Mutating a minibinder against a Brevibacillus DUF4442 protein

The target is a DUF4442 domain-containing protein from Brevibacillus.

Target sequence: MNPVQKFFVKQVPFAQTIGVTITQSSPGEACARLPFSPSNVNHVGTIHAGALFTLAESAAAASLLSTFSDLVPHILLLVTKSSVEYSAPAQGDIVAIASISKETEQLVRNTLKQPSDRIRFTVHTEIKQEGADEISALAQFEMYMKRNEADRQ

Starting binder: DDDDLSDFISSISLSQKRALDRAIVEAEEASDDPDEIVDAIERSARRILTSPDAADLVDRFVQILRSEAADGGLKDAILFFQISVAFPN

Modelled complex:
Amino acid sequence: MNPVQKFFVKQVPFAQTIGVTITQSSPGEACARLPFSPSNVNHVGTIHAGALFTLAESAAAASLLSTFSDLVPHILLLVTKSSVEYSAPAQGDIVAIASISKETEQLVRNTLKQPSDRIRFTVHTEIKQEGADEISALAQFEMYMKRNEADRQ
Amino acid sequence: DDDDLSDFISSISLSQKRALDRAIVEAEEASDDPDEIVDAIERSARRILTSPDAADLVDRFVQILRSEAADGGLKDAILFFQISVAFPN
Repeated sequence: MNPVQKFFVKQVPFAQTIGVTITQSSPGEACARLPFSPSNVNHVGTIHAGALFTLAESAAAASLLSTFSDLVPHILLLVTKSSVEYSAPAQGDIVAIASISKETEQLVRNTLKQPSDRIRFTVHTEIKQEGADEISALAQFEMYMKRNEADRQ
Repeated sequence: DDDDLSDFISSISLSQKRALDRAIVEAEEASDDPDEIVDAIERSARRILTSPDAADLVDRFVQILRSEAADGGLKDAILFFQISVAFPN
């Protein structure tokens, strides 16, 4: 396990409670998985919307931590808004894939040059049943990132 | 190994975590040698964590980092610590 995967296992009890794991995390992309569990379904047997949100948020966070791992001790990183559009019921084992384009990564790095520089950008996450082609939901996470003050903390 | 580092992280205050995080950044900027990095981190940790009970915590923390340095895993152990300080929940 890389440090990002370990963080979710060791330092995020809510991810373990829901059953979310990070299955792959590298610069520009992360994948999270939610195996089927009766505790994650609603009365009609589809996956709870809250569980899908946690899955998407975990993938988005993992993609950010992997893409900007060198910046982690130097930045403040916050989600300022989240949205999820549910387009199809989700059943069985579910995956979420978050991606950060090279263009977005470069824009962030070019903007955060000096102490207190800041940027806002969006991370996009797709949610689907494992092995399926069709999208069950799309998530967007609006991010705020700020470079720390010099010689502060 | 990783459980022990998690235990250390949860045993110290947020202000101690942040002070130690700054010390780790400084240690890595000053040297490329894993043993020198751990030596610098140890000196800083002993200055930051001063209670009588803290000596055992620092000893275990340093022991973990020395083991990771010997195994080529120091950068990964440091990044895990840094992520955990940045996202304390």

All structures and binding effects described here are computed predictions, not measurements.

1. What does F80N, in the binder's fifth helix, do? Predicted affinity falls, so the starting design remains the template, the best design so far. F80 lies against target K6, F7, K10 and Q11, whereas asparagine keeps only F7, and the salt bridge from binder D3 to target K10 also goes. A small polar side chain probably cannot cover this helical surface as the ring does.

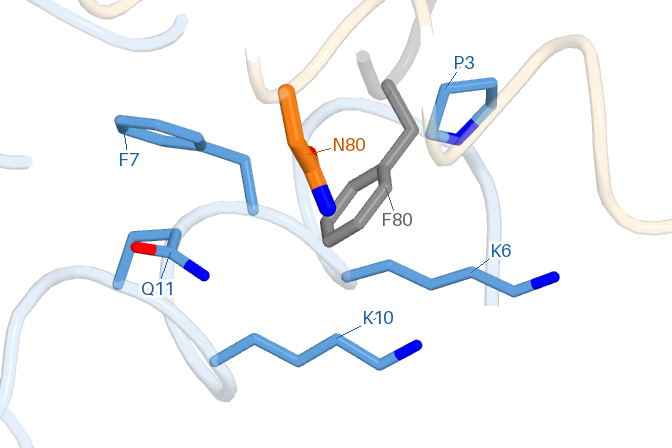
F80N beside target P3, K6, F7, K10 and Q11, with the old side chain gray, the new one orange and target residues blue. Each close-up shows one of several predicted models, with close polar atoms joined by dashes; the text counts only contacts that most of the models share.

2. How do D3S in the first helix and L79M in the fifth fare? They tie with the template by the score and are dropped. Serine gives up the salt bridge to target K10, while methionine keeps leucine's contacts with target P3 and S69 and adds V72. The loss and gain may cancel, or both may be small.

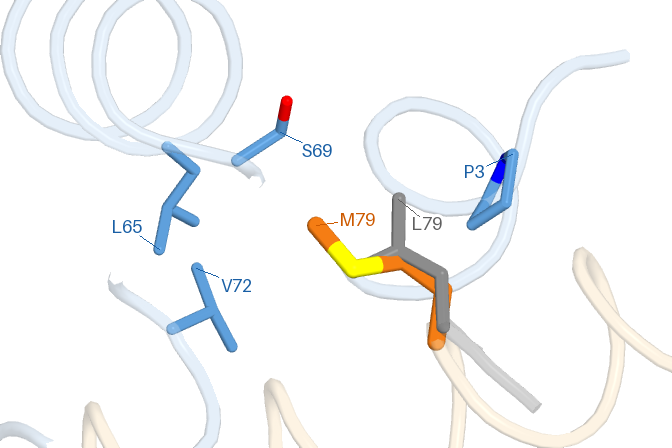
L79M with target P3, L65, S69 and V72.

3. Does S6A, in the first helix, make a difference? Predicted affinity holds about level, and the template stays. The binder trades a hydrogen bond to target Q11 for packing against target K10, apparently an even exchange here.

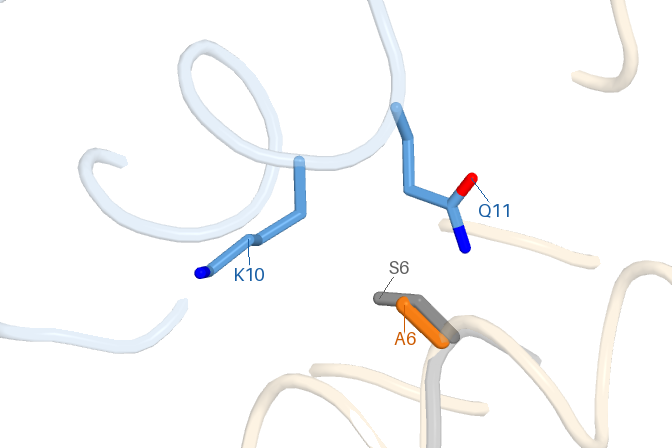
S6A with target K10 and Q11.

4. What about E26R in the second helix and L57K in the fourth? The pair outperforms the template in silico and replaces it. Binder E26 has no lasting target contact, but arginine, longer and positively charged, forms a salt bridge with D151 in a target loop. Binder position 57 has no stable contact either way, so the bridge is the likelier cause, though neither mutation is tested alone.

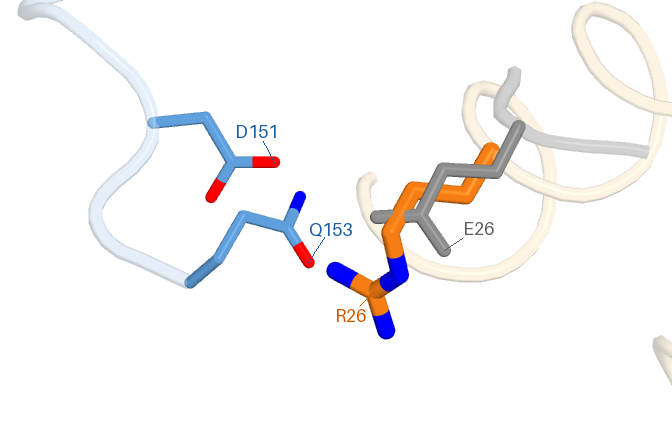
E26R with target D151 and Q153.

5. What follows from I83P in the fifth helix and F87Y in the loop after it? Predicted affinity falls steeply, and both are discarded. In the template, I83 nestles against target P3, V4, F7 and L65, and binder F87 against target F7, A61, L65 and L77. The variant cannot be placed reliably, so its contacts are unknown. Proline may disrupt the helix, and tyrosine's hydroxyl may suit this nonpolar patch poorly.

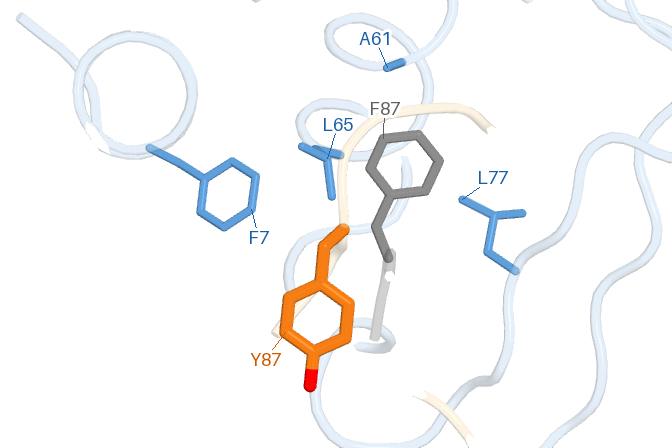
F87Y with target F7, A61, L65 and L77.

6. How does the binder respond to R22F in the second helix and A86G in the fifth? It is inferior by the score, so the template stands. R22 only grazes target D151, and phenylalanine finds no lasting partner. Glycine loses alanine's packing against target V72 and I75 and its backbone hydrogen bond with target L77. Added flexibility may loosen the helix end, although R22F could share the blame.

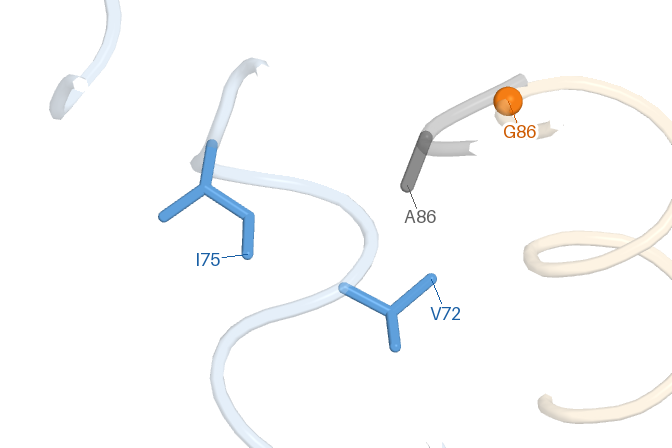
A86G with target V72 and I75.

7. Where do L79I and F87D leave the design? It is about equal by the score, and neither is kept. Isoleucine retains target P3 but loses V72, while aspartate abandons the ring's hydrophobic contacts and merely brushes target L76. Binder V25 and S84 gain packing on target P73 and Q11 respectively, but the contacts do not really explain why losing the ring costs so little.

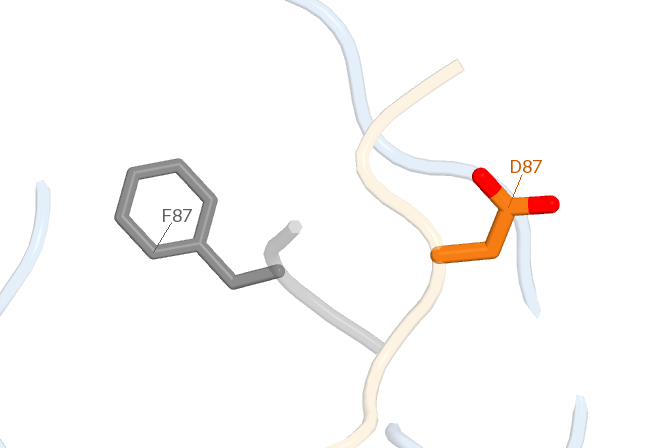
F87D, with the old binder laid onto the new pose and no target residue near enough to draw.

8. What happens with I9K in the first helix and P88M in the terminal loop? The pair underperforms badly in silico and is set aside. Lysine keeps the packing on target Q11 and adds a hydrogen bond to it. Methionine, however, loses proline's contacts with target strand residues L76 and L78 and scarcely reaches V79. Rigid proline may hold the binder's tail against that strand, though the two effects are not separated.

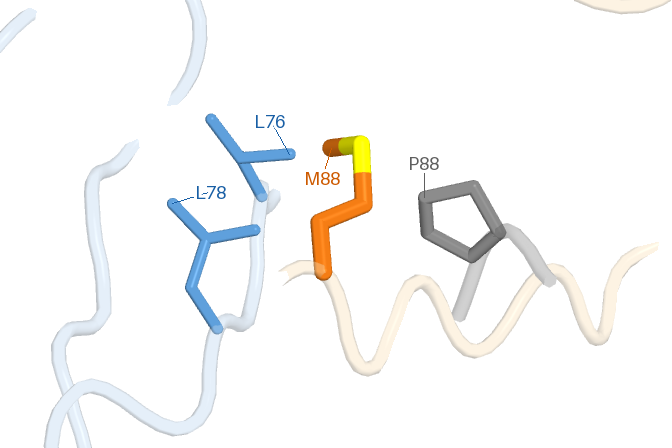
P88M with target L76 and L78, the old binder laid onto the new pose.

9. What is the effect of R26E with I83M? They are expected to hurt binding, and the template is unchanged. Glutamate replaces the salt bridge to target D151 with a nearby like charge. Methionine keeps isoleucine's partners and adds target V72, but binder F87 loses target F7. Repulsion, altered packing or both could be responsible.

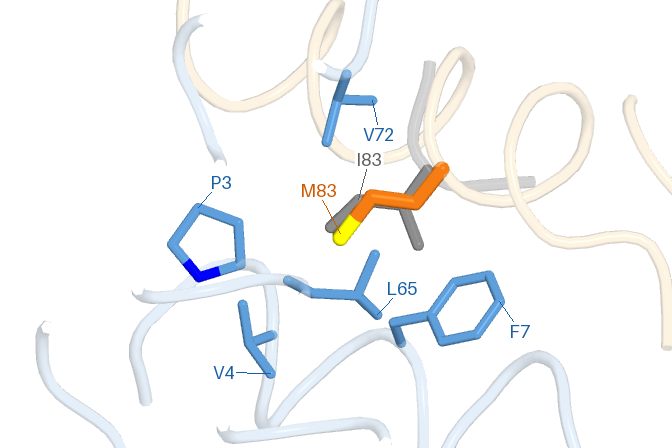
I83M with target P3, V4, F7, L65 and V72.

10. How does S6A do on the template carrying E26R and L57K? Predicted affinity rises, and the mutation is adopted. Serine's hydrogen bonds to target K10 and Q11 give way to packing on K10. Binder D3 now also packs on that lysine, and the backbone of binder F80 hydrogen-bonds to target Q11. Alanine may let the helices settle better here, and the contrast with round 3 suggests that its value depends on the surrounding sequence.

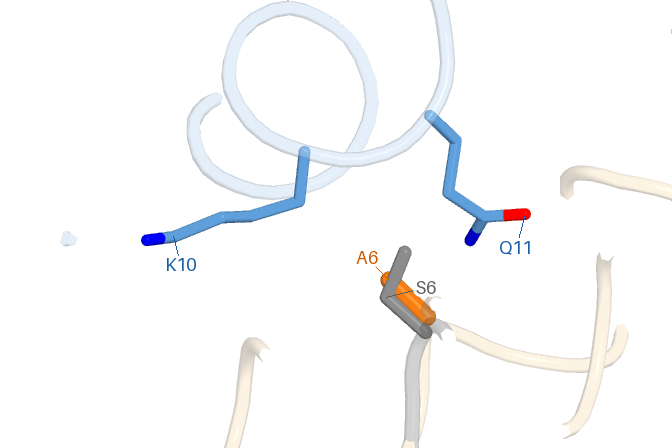
S6A beside target K10 and Q11.

11. What comes of I9H together with S84N in the fifth helix? The variant is far inferior by the score and is dropped. Histidine all but loses isoleucine's packing on target Q11. Asparagine packs against target F7 and Q11, which serine only skims, and hydrogen-bonds to Q11. Those gains may not repay the lost packing, or the larger residue may crowd the site.

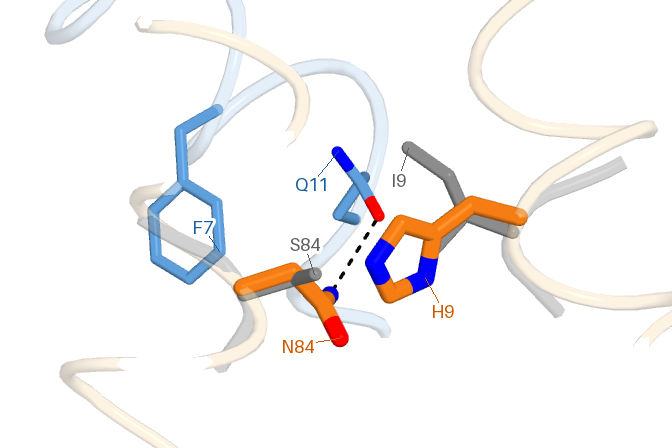
S84N and I9H with target F7 and Q11.

12. How do the hydrophobic swaps I83L and F87I compare with the template? They underperform it by a wide margin in silico, so it stays. Leucine keeps isoleucine's partners and adds target V72, while I87 holds target F7 and L65 but loses A61 and L77. Binder N89 also loses its hydrogen bond to the backbone of target V79. Shape seems to matter beyond hydrophobicity.

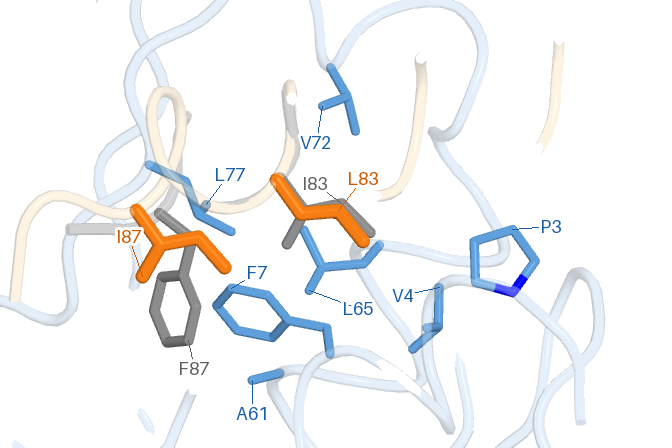
I83L and F87I with target P3, V4, F7, A61, L65, V72 and L77.

13. What do I9L and A86F bring? They are expected to hurt binding greatly, and neither is retained. Leucine hardly reaches target Q11, where isoleucine packs. Phenylalanine touches target V72, I75 and L77 but lacks alanine's backbone hydrogen bond to L77, so its bulk may push the backbones apart.

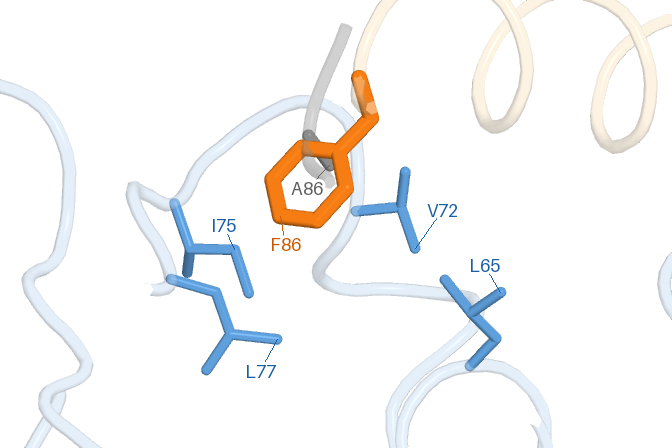
A86F with target L65, V72, I75 and L77.

14. And I83K with F87T? Predicted affinity falls sharply, leaving the template in place. No dependable bound arrangement emerges, so new contacts cannot be read. The original residues cover the nonpolar patch around target F7 and L65, where burying a lysine's charge would probably be costly and threonine offers less surface.

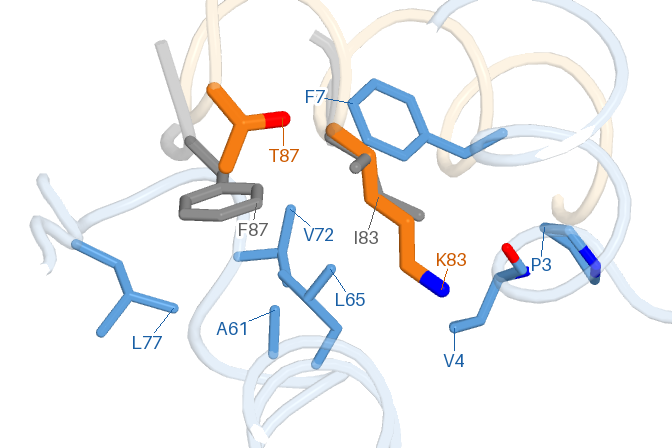
F87T and I83K laid onto the earlier design's pose, with target P3, V4, F7, A61, L65, V72 and L77.

15. Does E42D, in the third helix, shift anything? Predicted affinity is essentially unchanged, and so the template is kept. Neither acidic side chain makes lasting contact with the target, which fits the neutral result.

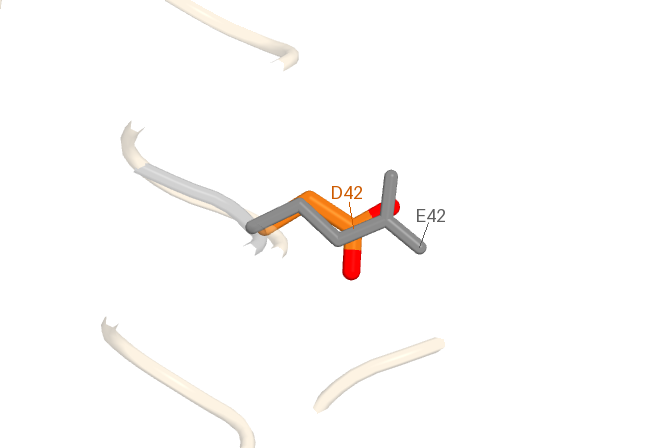
E42D, with no target residue near enough to draw.

16. How do L79G and Q82N, both in the fifth helix, turn out? The design is markedly inferior by the score and is discarded. Asparagine preserves the contact with target P73, but glycine loses nearly all of leucine's packing on target P3 and V72. Lost nonpolar surface and a less stable helix are plausible causes.

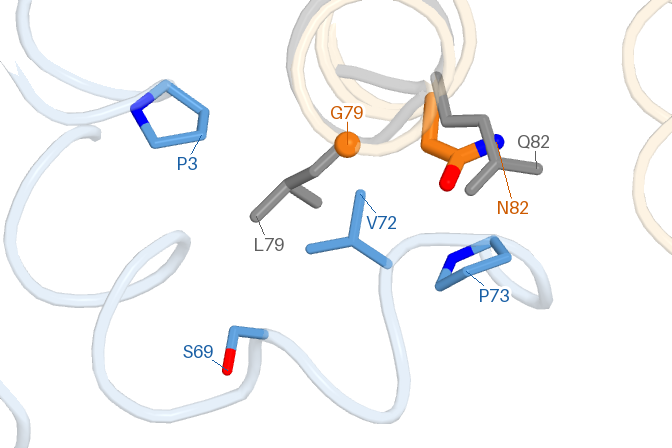
L79G and Q82N with target P3, S69, V72 and P73.

17. What results from D21N in the second helix and N89Q at the binder's C terminus? The pair is superior by the score and joins the template. D21 only grazes target P73, whereas asparagine, whose amide can donate a hydrogen bond, bonds to its backbone. Binder V25 also regains target H74. Binder Q89, like N89, packs on target L78 and hydrogen-bonds to the backbone of target V79. The contacts point toward D21N, but neither mutation is isolated.

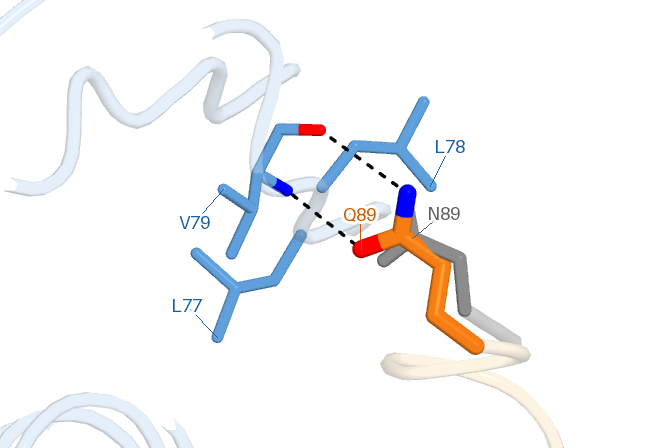
N89Q with target L77, L78 and V79.

The best design carries S6A, D21N, E26R, L57K and N89Q. Its predicted affinity is far above that of the start, and its interface is modelled with confidence.

Final binder: DDDDLADFISSISLSQKRALNRAIVRAEEASDDPDEIVDAIERSARRILTSPDAADKVDRFVQILRSEAADGGLKDAILFFQISVAFPQ

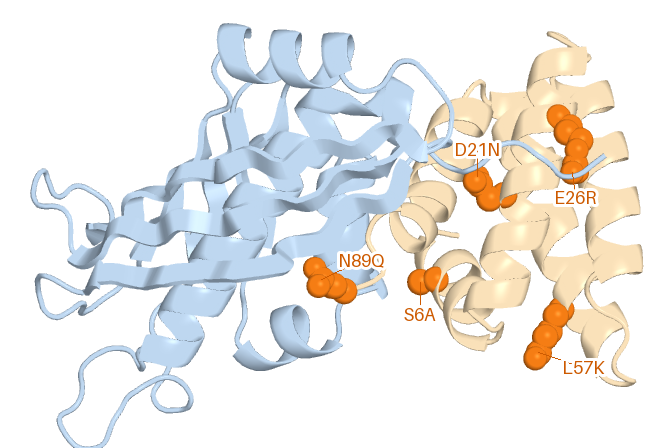
The final complex, with the target pale blue, the binder pale orange and side chains that differ from the start as orange spheres.

The predictions favor a binder whose fifth helix lays well-fitted hydrophobic side chains on the target: L79 on target P3 and V72, aromatic F80 across target K6, F7, K10 and Q11, and I83 on target P3, V4, F7 and L65. Small A86 and rigid P88 appear to hold the binder along the target strand from I75 to L78. Binder F87 covers nonpolar surface too, although one variant with aspartate there holds level.

Around this core, the predictions favor binder alanine at 6 and isoleucine at 9 against target K10 and Q11, a hydrogen-bond donor at 21 for the backbone of target P73, and a positive charge at 26 facing target D151. They argue against glycine or proline in the fifth helix, a small polar residue at 80, bulk at 86, and replacing binder I9 or I83, even with leucine. Most of these preferences are inferred from paired mutations, so each residue's share remains uncertain.